The binder covers a stretch of β-sheet, along with neighboring helices and loops, on the 16S rRNA (guanine(966)-N(2))-methyltransferase RsmD from unclassified Candidatus Saccharibacteria.

Target sequence: MNVRIISGTYGGRKIEAPDNSRTHPMSERIRNAIFNSIGSEIKNARVLDAFAGTGAIGLEAISRGASAAVFIEKDRIAQKILAKNITSLGAENQTSIVRTTVSNWVDTSGADEFDIIFADPPYHDPQFSTVSKLFGLLKVGGLMVLSHPGRGEEPTKPGVVVVDNRSYGNAFLTLYRRES

Starting design, a 93-residue minibinder: VDVIDLDDPEQRELFLRLRRFAARFSQAEFQARLRRQVEEAAAAGALTPELVEHYSAVAASGLDELDMVYQIMAGLSRGNAAAARRFIRSLMR

Predicted complex (target, then binder):
């Protein structure tokens, strides 16, 4: 199965998506809406694709001018597809794949590391306590994009505000800005 | 493409140490240190040609210190993890 990079350096290029149901790529419509909302903030941003899957959202970010992307993915099959996608685009020098859970990785990370964080956790286990810890990794002024099933328990944190909230059928996007 | 495996306790410990070490330097200082260490290790025969190529590219990349840390760790997936591990530890001496 293939998904399309929408815009930027790799616009029109296809990347592989998983053949199994454990990894679900975000739809092209939703990815486009995210990057329209981010706008020029993507330029030279250091980004995290926290629940990376095959890398569709983090690779879109690189294509649109992000400076670097870190991809966190525990699943070996998704990692192999992600690695193949990075190689096929020639994006190795701007990308890093980290094998572990997001929960384990966040304990090894430093504060204020990323300009933009993408969190697309599995809807059956959205891991909001772990997602909440990711707020500390944002730079002040940074943006988190959370994809979630809209069940009303989305994370909050003092100093972080919701700046947008949208729905696309059963999928919801909440955009957070770190103000302090 | 290279994968950093933080479920491996040795890689996790090395990553944390390397991050702390790199934070002591400016970008230019850390880059210069990496370049010198690659040259010394290559002259001593301590790195495979693939690792020399990888670490030389990182040292020439212009990446900030943190991105360099990720790319330095990626060397562990370049076919000789023991040589890469020894190199990373020597970088931090």

All structures and binding outcomes here come from computation rather than measurement. Each substitution is made in the binder and compared with the baseline, the best design so far.

## Design 1: A74Q

Q: Ala74, in helix 4, has no lasting contact with the target. What does A74Q do?

A: It is predicted to stabilize the complex and joins the baseline. Gln74 grazes target Thr95, Ser96 and Ile97, while binder Leu6, Phe15 and Tyr70 gain contact with target Trp105. The benefit may be partly indirect.

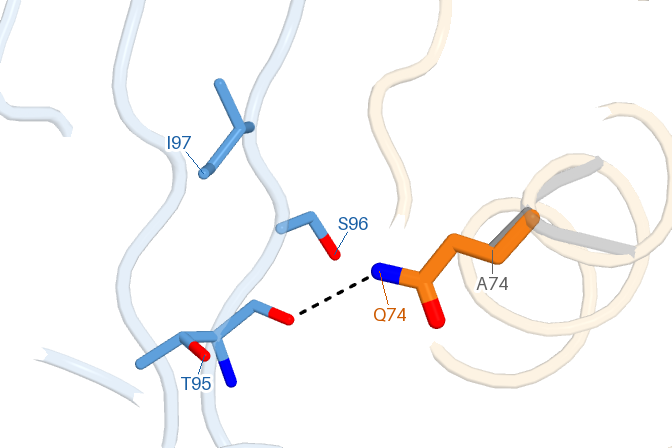
A74Q beside target Thr95, Ser96 and Ile97, with the old side chain gray, the new one orange and target residues blue. Only one of the repeated predictions is pictured each time, with dashes for its possible hydrogen bonds; the discussion ignores those that don't recur across predictions.

## Design 2: I4Q

Q: Ile4, in the N-terminal loop, touches target Val98 and forms backbone hydrogen bonds with Ile97 and Arg99. How does I4Q fare?

A: Strong destabilization is predicted, and the binder cannot be placed reliably. Polar glutamine probably covers Val98 poorly.

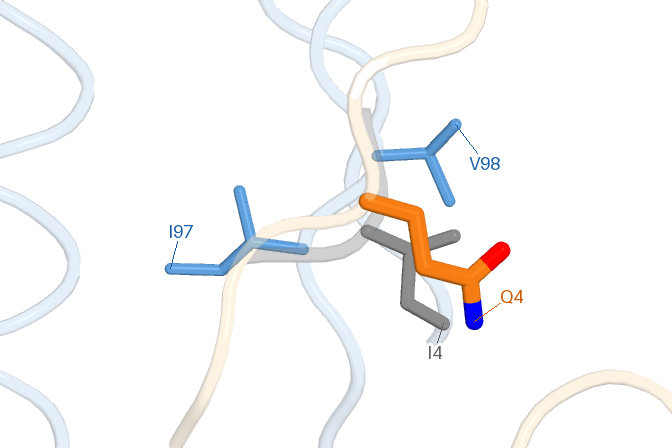
I4Q with target Ile97 and Val98.

## Design 3: R19A

Q: Arg19, in helix 1, hydrogen-bonds to the target's Thr108 backbone and touches Ser109. What follows from R19A?

A: Predicted stability is about the same, and the baseline stands. Ala19 makes no persistent contact, suggesting that arginine contributes little.

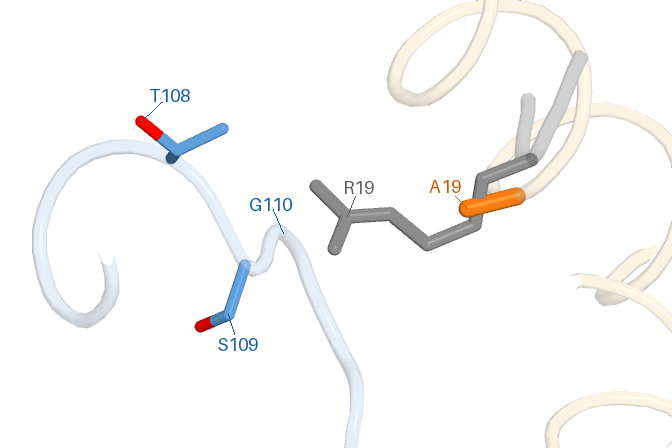
R19A near target Thr108, Ser109 and Gly110.

## Design 4: Q74S

Q: Gln74 brushes target Thr95, Ser96 and Ile97. What happens with Q74S?

A: The substitution is predicted to destabilize the complex. Ser74 loses these contacts, and the binder's packing around target Trp105 disappears. Serine, like alanine, may be too short.

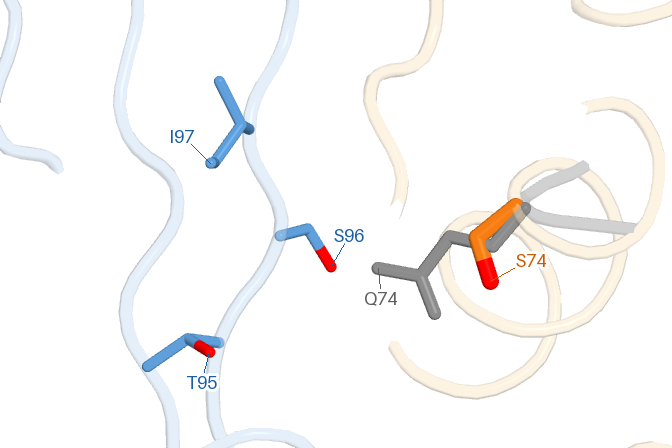
Q74S beside target Thr95, Ser96 and Ile97.

## Design 5: L16K

Q: Leu16, in helix 1, rests against target Thr108. How does L16K compare?

A: Stabilization is predicted, so Lys16 is carried forward. It still touches Thr108, and the contacts do not explain the gain.

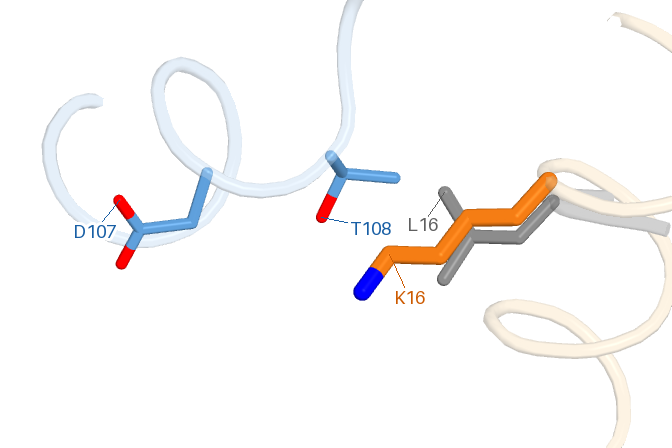
L16K with target Asp107 and Thr108.

## Design 6: I4L

Q: Ile4 lies against target Val98, between its backbone bonds to that strand. What is the effect of I4L?

A: Leucine is predicted to destabilize the complex, although it keeps the same contacts. Isoleucine's branch next to the backbone may better suit an extended chain.

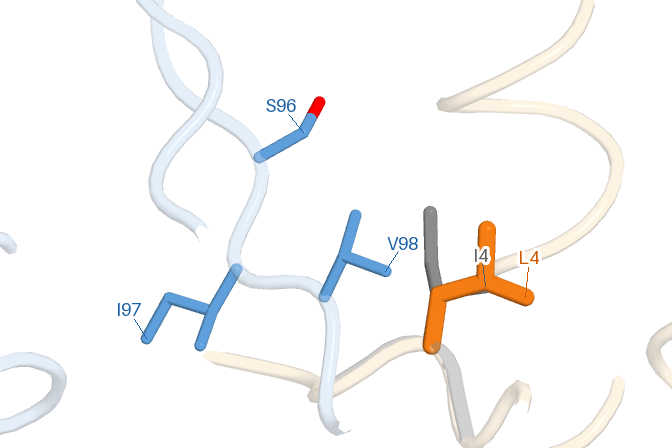
I4L alongside target Ser96, Ile97 and Val98.

## Design 7: D67S

Q: Asp67, in helix 4, forms a salt bridge with target Arg46. What does D67S do?

A: It is predicted to stabilize the complex and enters the baseline. Ser67 hydrogen-bonds to Arg46, and binder Asp64 takes up the salt bridge. One acidic partner may suit this arginine better than two competing ones.

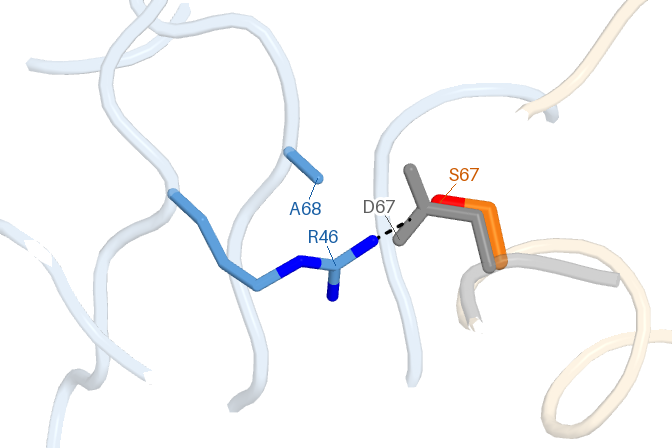
D67S near target Arg46 and Ala68.

## Design 8: D7E

Q: Loop residue Asp7 hydrogen-bonds to target Thr100 and, backbone to backbone, to Arg99. How does D7E fare?

A: Predicted stability hardly moves, so Asp7 stays. Glutamate keeps the charge and both bonds, and its added packing against these residues apparently counts for little.

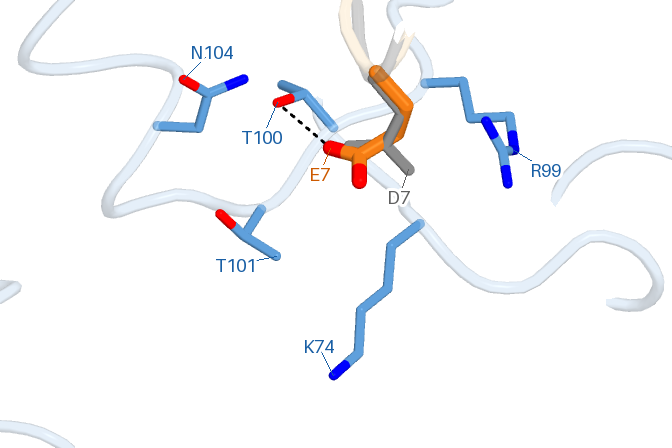
D7E with target Arg99, Thr100 and their neighbors.

## Design 9: I4Y

Q: Ile4 covers target Val98 and pairs with the backbone of Ile97 and Arg99. What follows from I4Y?

A: Tyrosine is predicted to destabilize the complex greatly. It touches Val98 but loses the Ile97 bond, and binder Asp7 loses its backbone bond to target Arg99. The bulky ring probably disturbs the pairing.

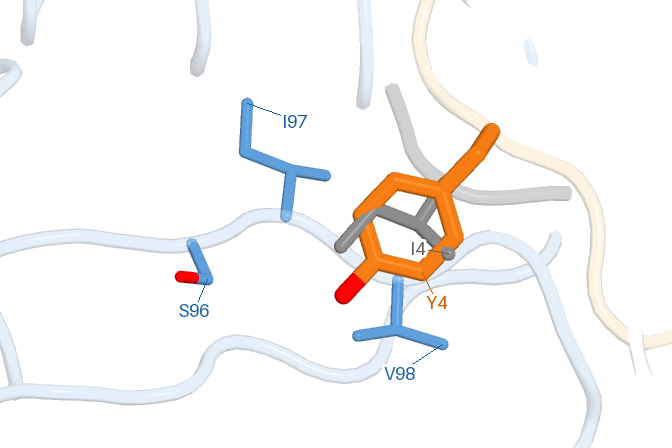
I4Y beside target Ser96, Ile97 and Val98.

## Design 10: V3I

Q: Val3, in the same loop, contacts target Ile97 and Arg99. What happens with V3I?

A: The prediction is essentially unchanged, and Val3 remains. The longer side chain also reaches target Gln79, but valine seems to supply enough packing already.

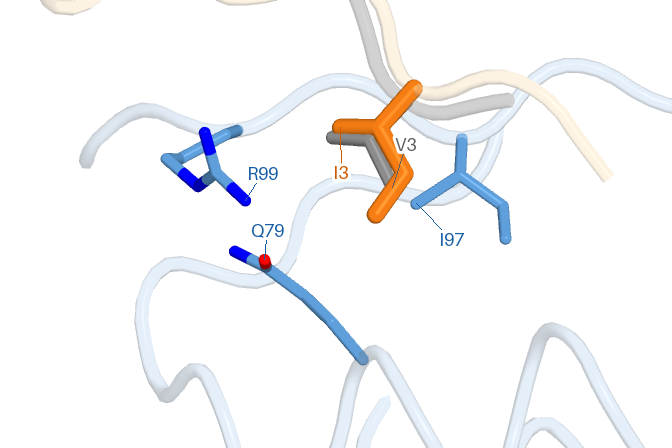
V3I among target Gln79, Ile97 and Arg99.

## Design 11: Y70H

Q: Binder Tyr70, in helix 4, touches target Val70, Ser96 and Trp105 and hydrogen-bonds to Glu113. How does Y70H compare?

A: The complex is predicted to be about as stable, and tyrosine stays. Histidine loses Trp105 and Glu113 but keeps the other contacts and hydrogen-bonds to Ser96, which may compensate.

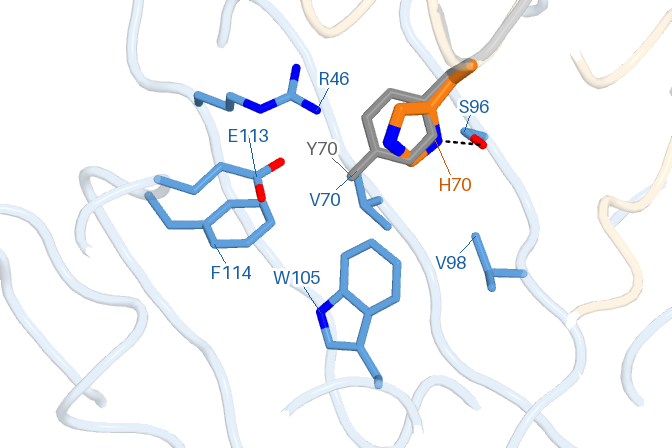
Y70H with target residues including Val70, Ser96, Trp105 and Glu113.

## Design 12: R19Y

Q: Arg19 now forms a salt bridge with target Glu113. What does R19Y do?

A: No clear change in stability is predicted, so the baseline holds. Tyr19 touches target Gly110 and Glu113 and hydrogen-bonds to the latter. With alanine also tolerated, this position appears permissive.

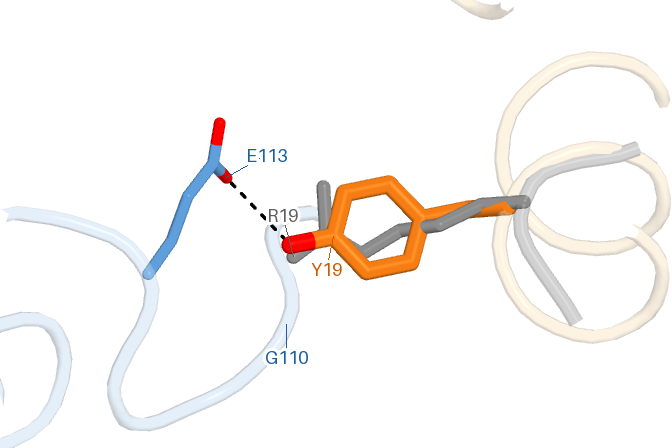
R19Y near target Gly110 and Glu113.

## Design 13: S67Y

Q: Ser67 hydrogen-bonds to target Arg46. What is the effect of S67Y?

A: A large destabilization is predicted. Tyr67 trades that bond for contact with target Ala68 and Val70, while binder Leu6, Phe15 and Tyr70 lose target Trp105. Accommodating the ring may shift the binder.

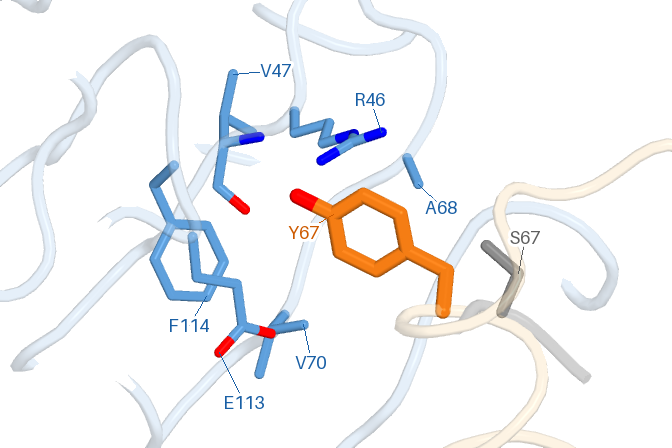
S67Y with target Arg46, Ala68, Val70 and nearby residues.

## Design 14: Y70V

Q: Binder Tyr70 spans target Val70, Ser96, Trp105 and Glu113. How does Y70V fare?

A: It is predicted to destabilize the complex severely. Valine reaches only Ser96, and binder Ser67 and Asp7 lose hydrogen bonds to target Arg46 and Arg99, respectively. Since histidine is tolerated, the reach of a flat ring seems to matter.

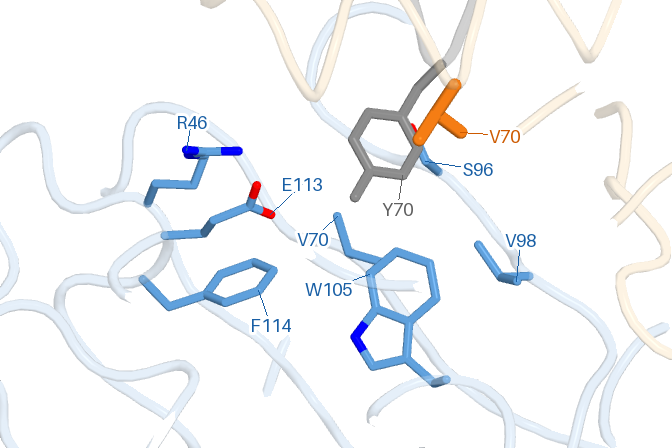
Y70V facing target residues including Val70, Ser96 and Trp105.

## Design 15: S67Q

Q: Ser67 has target Arg46 as its hydrogen-bond partner. What follows from S67Q?

A: Predicted stability stays level, and serine is retained. Gln67 bonds instead to target Ser96 and the Asn93 backbone. Uncharged polar side chains without a bulky ring appear to fit here.

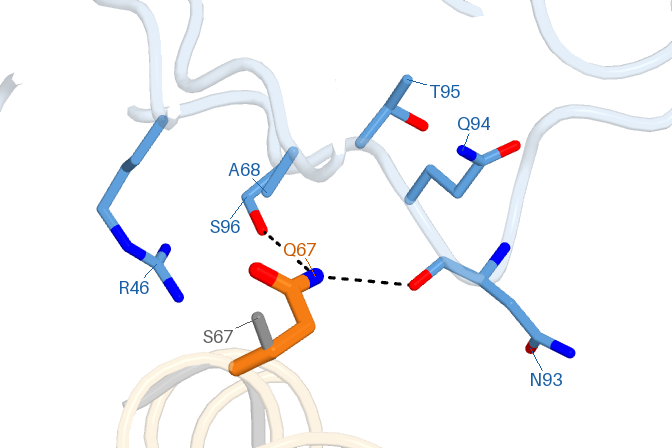
S67Q near target Arg46, Asn93 and Ser96.

## Design 16: S77G

Q: Ser77, in helix 4, makes no sustained target contact. What happens with S77G?

A: The substitution is predicted to be neutral and is not kept. Gly77 does not engage the target either, which probably explains the result.

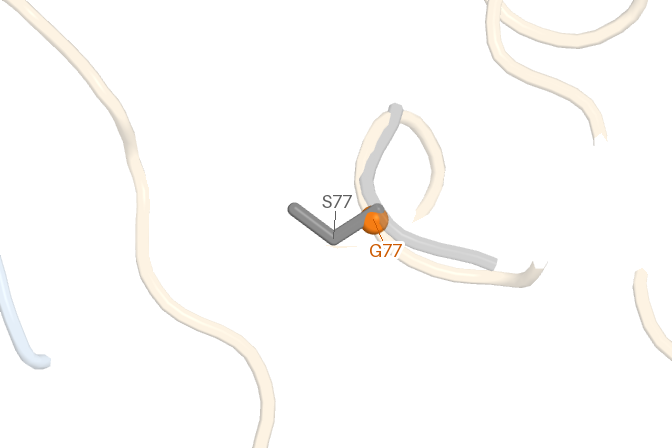
S77G, with no target residue close enough to draw.

## Design 17: L66I

Q: Leu66, in helix 4, leans on target Arg46 and Glu113. How does L66I compare?

A: The two are predicted to be similarly stable, leaving the baseline intact. Ile66 keeps only Arg46, while binder Arg19 gains packing against Glu113, perhaps offsetting the loss.

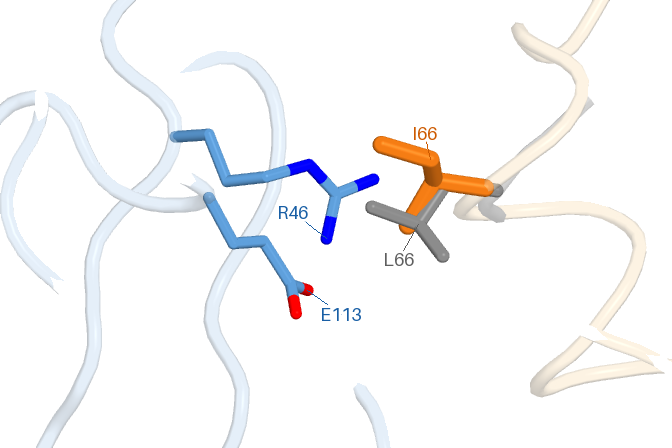
L66I beside target Arg46 and Glu113.

## Design 18: F15H

Q: Phe15, in helix 1, sits against target Trp105 and Thr108. What does F15H do?

A: Histidine is predicted to destabilize the complex. It keeps Trp105 but loses Thr108, so the smaller, more polar ring likely covers this patch less well.

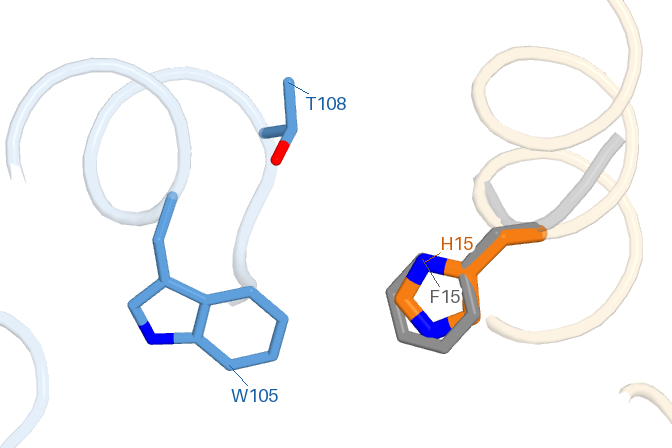
F15H with target Trp105 and Thr108.

## What this target wants

The best design is A74Q+L16K+D67S, predicted to form a far more stable complex than the starting design.

Its sequence: VDVIDLDDPEQRELFKRLRRFAARFSQAEFQARLRRQVEEAAAAGALTPELVEHYSAVAASGLDELSMVYQIMQGLSRGNAAAARRFIRSLMR

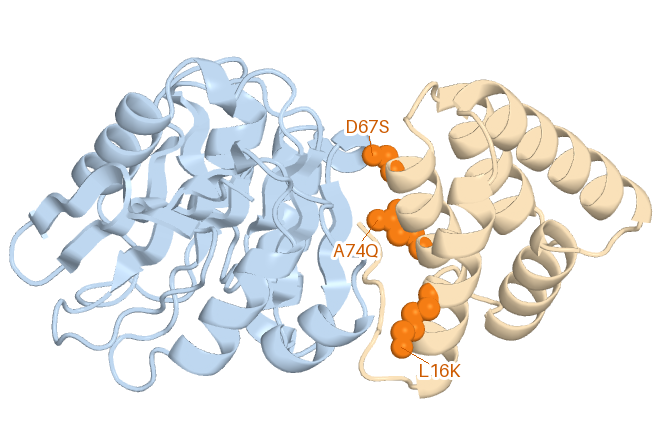
The whole final complex, with the target pale blue, the binder pale orange and the A74Q+L16K+D67S side chains as orange spheres.

The predictions favor an N-terminal segment whose backbone, at binder positions 4, 6 and 7, pairs with the target strand from Ile97 to Arg99. Isoleucine is preferred at position 4, where leucine fares worse and glutamine or tyrosine far worse.

They also favor rings at two binder positions: phenylalanine at 15, against target Trp105 and Thr108, and tyrosine or histidine at 70, over target Val70 and Ser96. Around these, the preferred binder residues are polar: glutamine at 74, lysine at 16, and serine or glutamine at 67.

Binder positions 3, 7, 19, 66 and 77 tolerate the substitutions tried without a clear gain. Besides replacing Ile4, the predictions argue against histidine at 15, valine at 70, a short side chain at 74, and aspartate or especially tyrosine at 67.